# Swaps in a nanobody against acyl carrier protein

The target is acyl carrier protein from Methylobacterium.

Target sequence: MTEGAFLDELGTILDQPGPLARGQSLGAIETFDSLGILNIMALYDTLGLEVDPQRIAGAATTDDLIALAGAKLQA

Starting nanobody, numbered sequentially along its chain: QVQLQESGGGLVQPGGSLRLSCAASGGLTFDGVASWVRQAPGEGREWVSSILWRSGLTLYADSVKGRFTIARDNVKNTLYLLMDSLKSDDTAVYYCAKGRIVGSVSGVQHWGQGTQVTVSS

Every structure and binding outcome here is predicted by computation, and none has been measured.

## Step 1: I101Y

Problem: The binder's I101, in CDR3, grazes target T12, I13 and N39. Is it true that I101Y would leave predicted binding unaffected?

Solution: Yes, essentially unaffected, so the starting design stays. Y101 hydrogen-bonds to target E9 and packs against T12, I13 and N39, while binder R100 stops packing against E9. The gains and the loss may cancel.

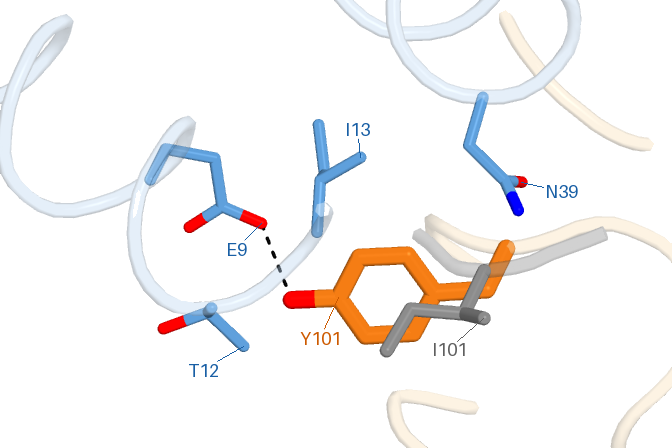
I101Y, with the old side chain gray, the new one orange, and target E9, T12, I13 and N39 blue. Throughout, dashed lines are the polar contacts of just the one model drawn; only those that persist from model to model count as bonds in the text.

## Step 2: L52Y

Problem: The binder's L52, in CDR2, rests against M41 on a target helix. How would you describe the impact of L52Y on predicted binding?

Solution: Negative, most likely. The variant cannot be placed reliably on the target, so its contacts are unknown. The aromatic ring may be too bulky for this spot.

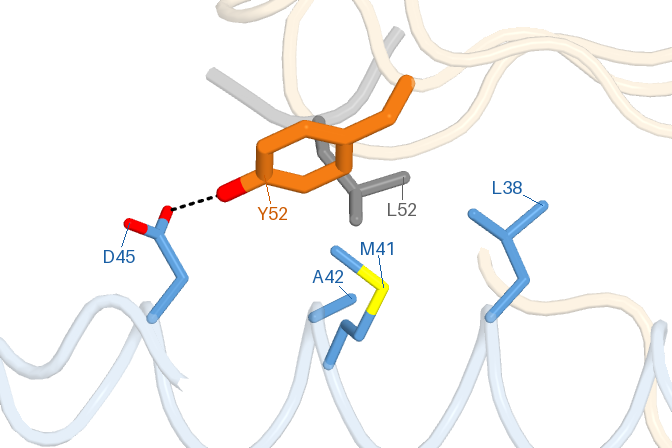
L52Y with target L38, M41, A42 and D45.

## Step 3: W53E+S55T

Problem: In the binder's CDR2, W53 brushes target D45 and S55 lies against target E50. With W53E+S55T, would the binder be expected to hold on more firmly?

Solution: No, less firmly. No dependable binding arrangement emerges. A glutamate near the acidic D45 and E50 could be repelled, but the effects of the two swaps cannot be separated.

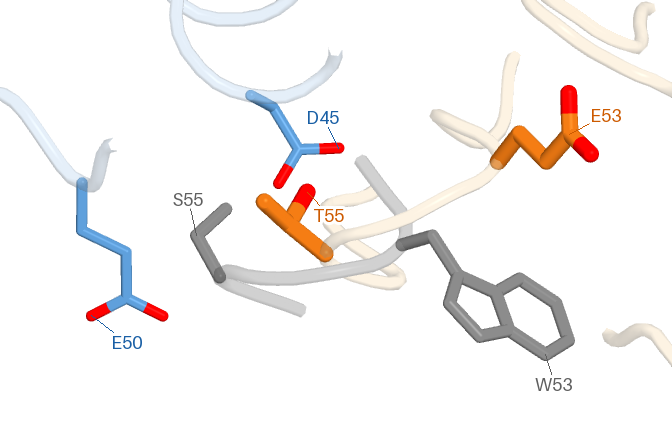
W53E+S55T with target D45 and E50.

## Step 4: V102D

Problem: The binder's V102, in CDR3, packs against target N39 and makes a backbone hydrogen bond to it. Is the V102D variant predicted to be a stronger binder than the best design so far?

Solution: No, weaker. Its position on the target is uncertain. Partly burying a charge where a nonpolar side chain sat is a plausible cost.

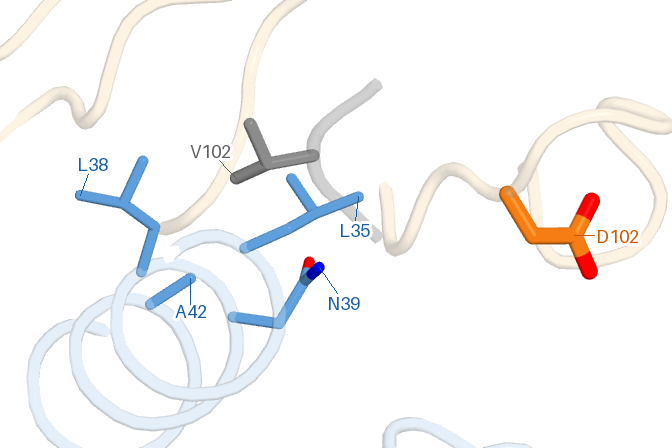
V102D laid onto the earlier design's pose, with target L35, L38, N39 and A42.

## Step 5: V33A+L52V

Problem: The binder's V33, in CDR1, just reaches target A42, and its L52 leans on target M41. After V33A+L52V, does the modelled binder bind more or less avidly?

Solution: Far more avidly, it seems, and both swaps are carried forward. A33 still only skims A42, but V52 nestles against target L38, M41, A42 and D45. Binder L57 and V102 also gain packing on L38. Smaller side chains may let the helix settle closer, though neither swap can be credited alone.

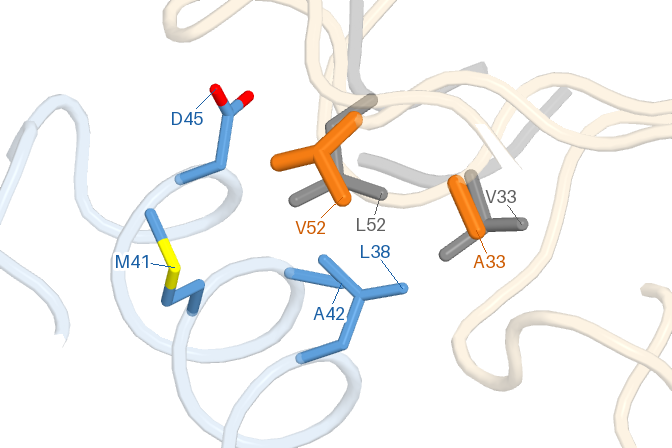
V33A+L52V with target L38, M41, A42 and D45.

## Step 6: S55G+R100L

Problem: Binder S55 sits against target E50, while R100 in CDR3 packs against target E9 and forms a salt bridge with it. What happens to predicted binding when the binder carries S55G+R100L?

Solution: It probably deteriorates. G55 makes only faint contact with target D45 and E50, and L100 lies against target T46. Losing the charge pair could explain the drop, but so could the reduced packing at position 55.

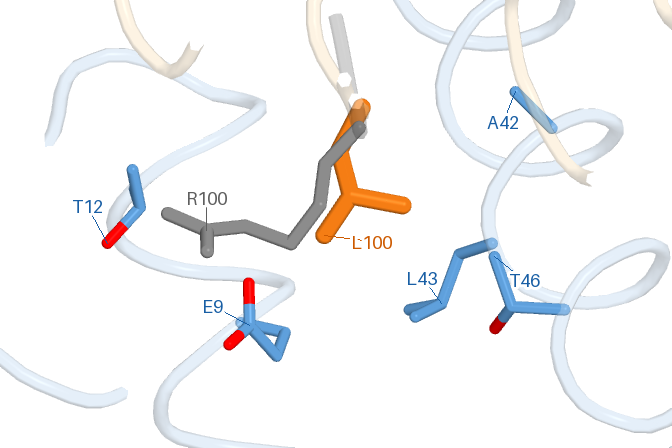
R100L with target E9, T12, A42, L43 and T46.

## Step 7: S55R

Problem: Binder S55 contacts E50 in a target loop. Is it true that S55R would leave predicted binding unaffected?

Solution: No, binding would be expected to drop. R55 packs against target M41 and D52 and forms a salt bridge with the latter. Binder R54 gains packing on E50, but binder V52 loses M41. The long side chain may disturb a nonpolar fit that is worth more than the added salt bridge.

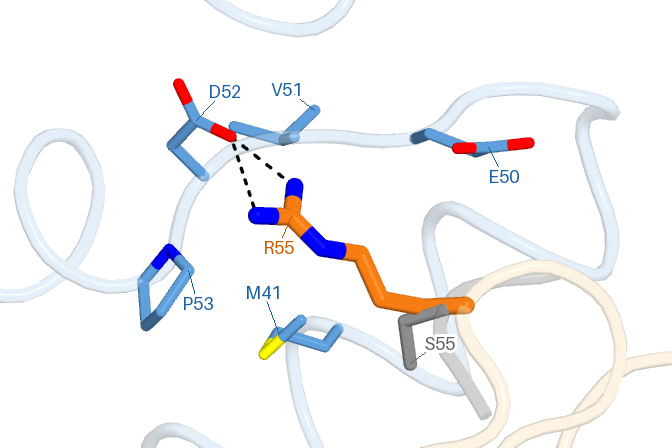
S55R with target M41, E50, V51, D52 and P53.

## Step 8: G32H

Problem: The binder's G32, in CDR1, makes a backbone hydrogen bond to target D45. How would you describe the impact of G32H on computed binding?

Solution: Strongly negative, most likely. The prediction settles on no reliable complex. Glycine has no side chain and allows a very close backbone approach, which histidine may block.

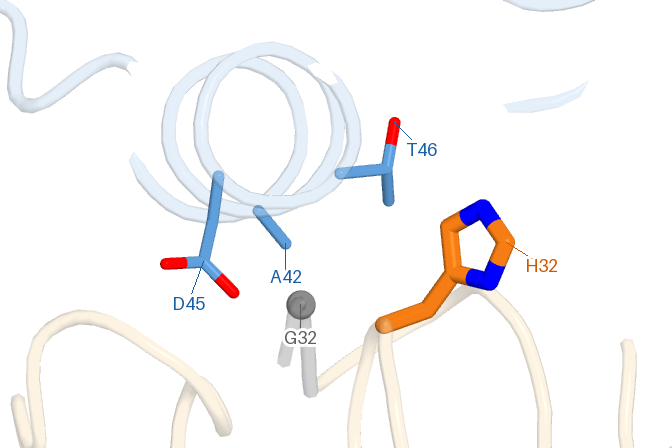
G32H with target A42, D45 and T46.

## Step 9: D31Y

Problem: The binder's D31, in CDR1, rests on target T46. With D31Y, would the binder be predicted to hold on more firmly?

Solution: No, less firmly. Y31 only brushes target D45 and T46. The ring apparently cannot reproduce the fit of the shorter aspartate.

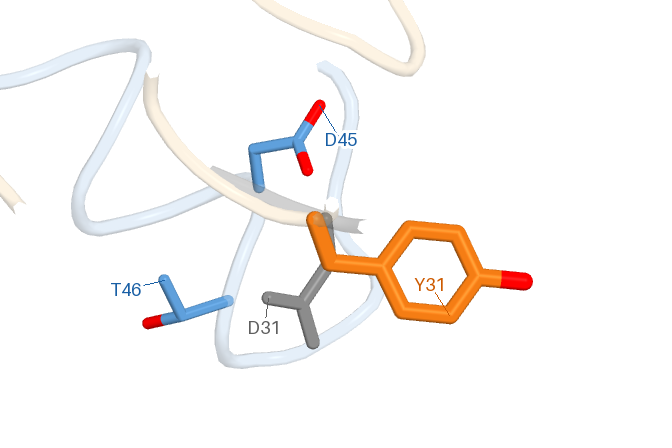
D31Y with target D45 and T46.

## Step 10: R54L

Problem: The binder's R54, in CDR2, packs against target D45 and G48, with both a salt bridge and a backbone hydrogen bond to D45. Is the R54L variant a stronger predicted binder than the best design so far?

Solution: No, weaker. L54 keeps the packing and the backbone bond but cannot form the salt bridge, which suggests that the positive charge matters.

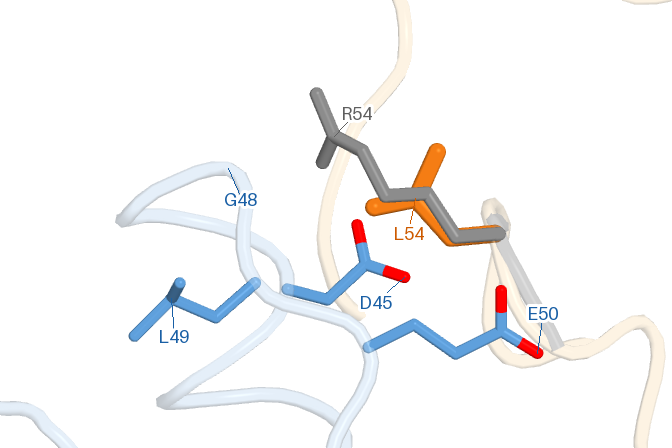
R54L with target D45, G48, L49 and E50.

## Step 11: D31I

Problem: Binder D31 lies against target T46. After D31I, does the modelled binder bind more or less avidly?

Solution: Far less avidly, it seems. I31 hardly reaches target D45 and T46, and binder V52 loses its packing on target M41. A branched, nonpolar residue may suit this polar patch poorly and shift the neighbouring interface.

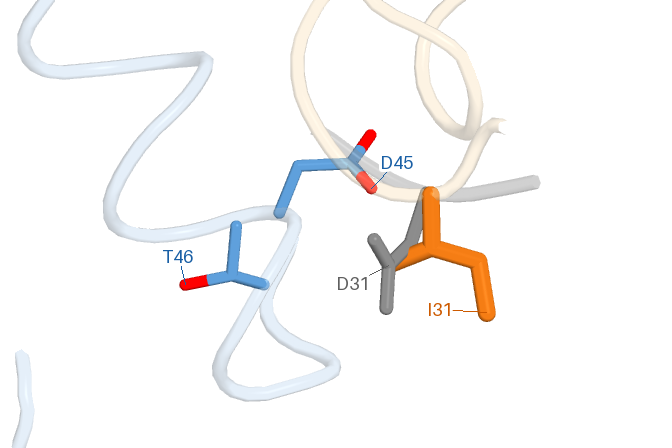
D31I with target D45 and T46.

## Step 12: L57A

Problem: The binder's L57, in CDR2, packs against target L38 and M41. What happens to predicted binding when the binder carries L57A?

Solution: It probably improves, and L57A joins V33A+L52V in the best design so far. A57 only grazes L38 and M41, and binder V52 and V102 both lose packing on L38. These losses do not explain the gain, though relief of crowding is one possibility.

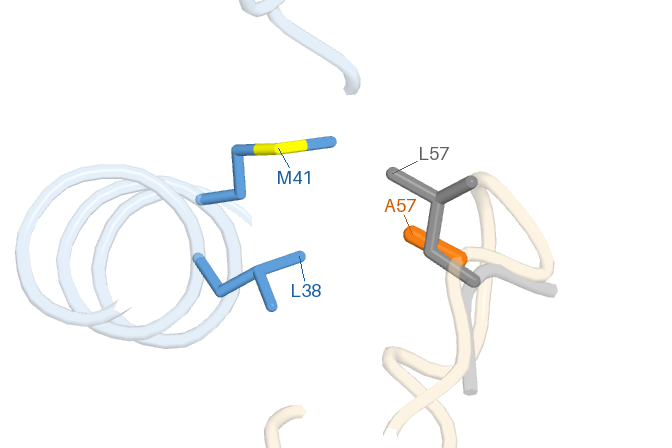
L57A with target L38 and M41.

## Step 13: I101G

Problem: Binder I101 lightly touches target I13 and N39. Is it true that I101G would leave predicted binding unaffected?

Solution: Yes, essentially unaffected, and the swap is not kept. G101 retains a faint contact with N39, while binder V102 regains packing on target L38. The isoleucine side chain seems to contribute little.

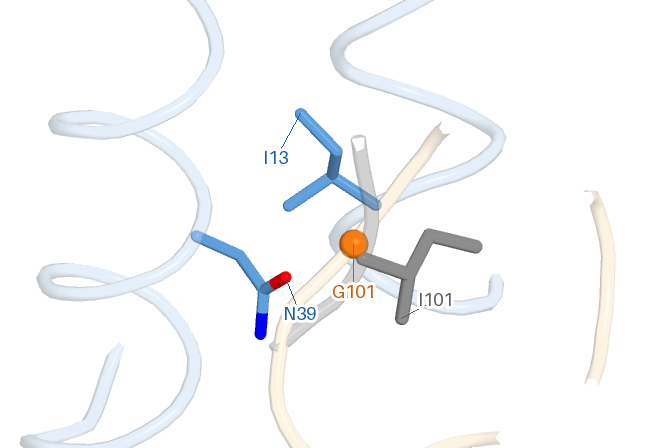
I101G with target I13 and N39.

## Step 14: R54W

Problem: Binder R54 packs against target D45 and G48. It holds D45 by a salt bridge, a hydrogen bond from its own backbone, and another to the backbone of D45. How would you describe the impact of R54W on predicted binding?

Solution: Strongly negative, most likely. W54 keeps only its own backbone bond and the packing on D45. Binder V52 loses target M41, although V52 and V102 gain target L38 and binder S55 adds a backbone bond to D45. The ring's bulk may compound the loss of charge.

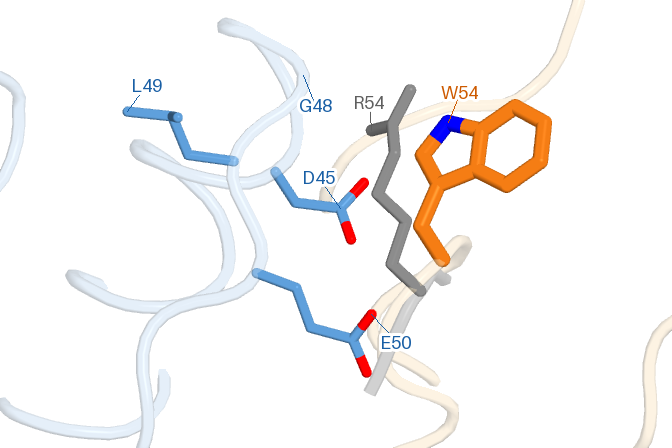
R54W with target D45, G48, L49 and E50.

## Step 15: V102Y

Problem: Binder V102 meets target N39 through packing and a backbone hydrogen bond. With V102Y, would the binder be expected to hold on more firmly?

Solution: No, far less firmly. Y102 lies against target T12 and I13 instead. Binder I101 takes over the backbone bond to N39 and, like binder V52, gains packing on target L38. The large ring appears to push CDR3 into a less favorable alignment.

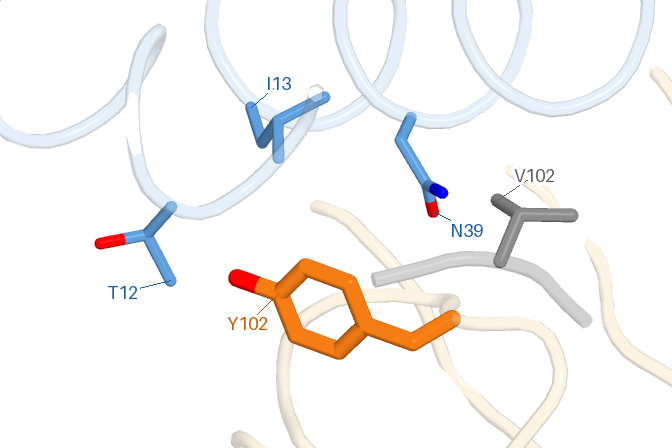
V102Y, with the old binder laid onto the new pose, and target T12, I13 and N39.

## Step 16: G32Y

Problem: Binder G32 bonds to target D45 through its backbone. Is the G32Y variant computed to be a stronger binder than the best design so far?

Solution: No, far weaker. As with histidine, there is no trustworthy placement from which to read contacts. Both results suggest that a large side chain has no room here.

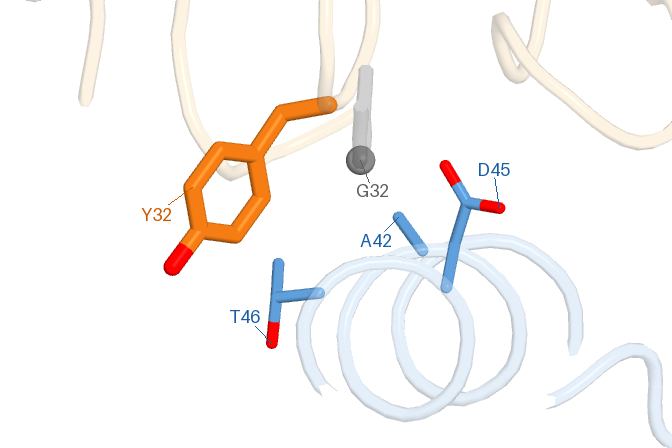
G32Y with target A42, D45 and T46.

## Step 17: I101Y

Problem: In the binder carrying V33A+L52V+L57A, I101 skims target I13 and N39. After I101Y, does the modelled binder bind more or less avidly?

Solution: More avidly, it seems, and the swap is carried forward. Y101 hydrogen-bonds to target E9 and packs against T12 and I13, while binder V102 shifts its packing from target N39 to L38. Tyrosine offers a hydroxyl for the acid and a ring for the helix surface. The same swap is neutral in step 1, so its benefit seems to depend on the swaps kept since.

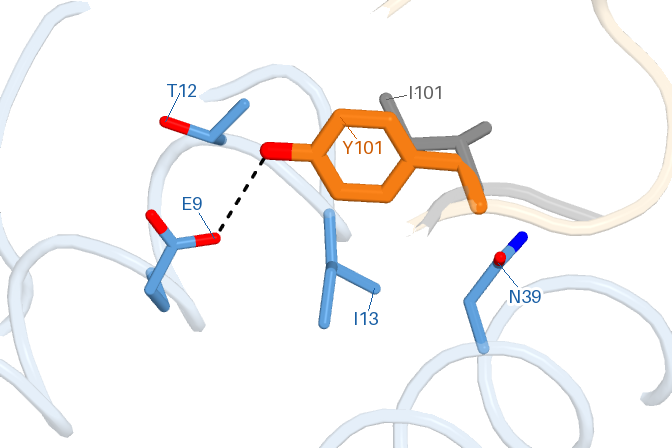
I101Y with target E9, T12, I13 and N39.

## Step 18: R54G

Problem: Binder R54 now packs against target D45, G48 and E50, and retains its salt bridge and hydrogen bonds to D45. What happens to predicted binding when the binder carries R54G?

Solution: It probably deteriorates. G54 keeps only its backbone bond to D45, and binder V52 stops packing against that residue. The backbone alone apparently cannot replace arginine's charge and reach.

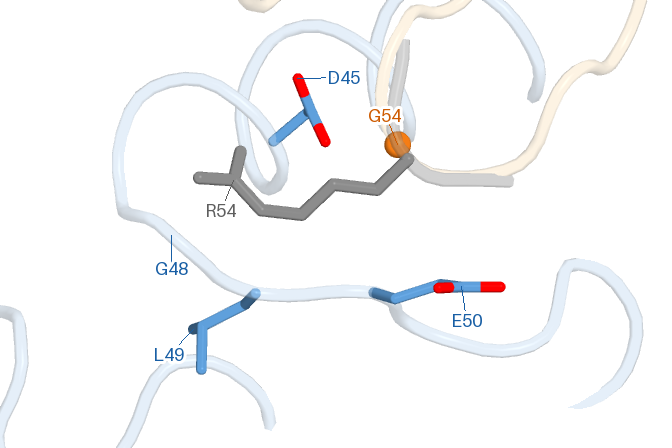
R54G with target D45, G48, L49 and E50.

## Step 19: R100Y

Problem: Binder R100 forms a salt bridge with target E9. Is it true that R100Y would leave predicted binding unaffected?

Solution: No, binding would be expected to drop sharply. Y100 rests on target T46 and the salt bridge is gone, as with leucine in step 6. This swap comes alone, so it gives firmer grounds for thinking that the charge pair matters.

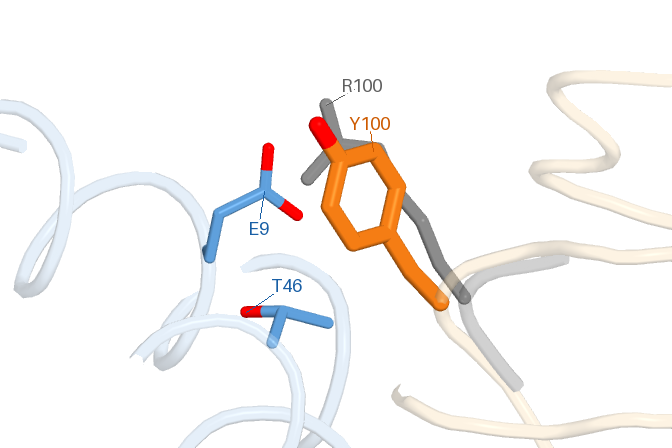
R100Y with target E9 and T46.

## The final design: V33A+L52V+L57A+I101Y

The best design overall comes from step 17. It is predicted to bind far better than the start, and its interface is modelled with confidence.

Final sequence: QVQLQESGGGLVQPGGSLRLSCAASGGLTFDGAASWVRQAPGEGREWVSSIVWRSGATLYADSVKGRFTIARDNVKNTLYLLMDSLKSDDTAVYYCAKGRYVGSVSGVQHWGQGTQVTVSS

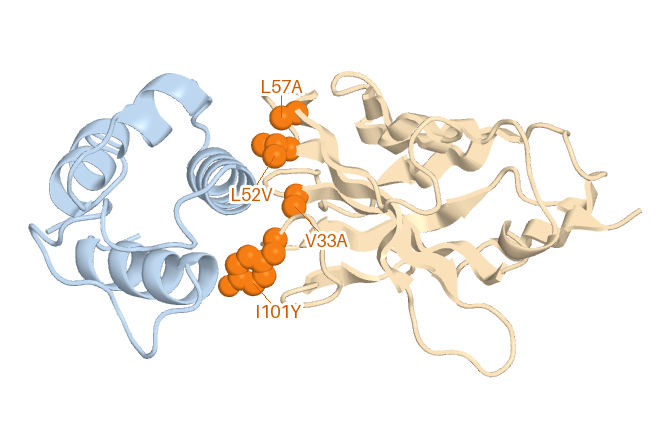
The whole final complex, with the target pale blue, the binder pale orange, and the side chains that differ from the start as orange spheres.

## What this target wants from a binder

The predictions favor arginines at binder positions 54 and 100, paired with target D45 and E9 respectively. Every variant that replaces either one fares worse. Placement seems to matter as well as charge, since S55R adds a salt bridge and still loses ground.

Along the target helix from L38 to T46, the predictions favor small binder residues. G32 offers its backbone to target D45, and V52, tested only together with A33, fits against target M41, A42 and D45. Alanine beats leucine at binder position 57 despite touching less. Short polar side chains are preferred at binder D31 and S55, facing target T46 and E50.

In CDR3, the predictions favor Y101 against target E9, T12 and I13, once the smaller CDR1 and CDR2 residues are in place. Beside it, a compact V102 bonds through its backbone to target N39 and shares target L38 with binder L59.

The changes to avoid, on these predictions, are rings at binder positions 32, 52, 54, 100 and 102, tyrosine or isoleucine at 31, aspartate at 102, and the W53E+S55T pair.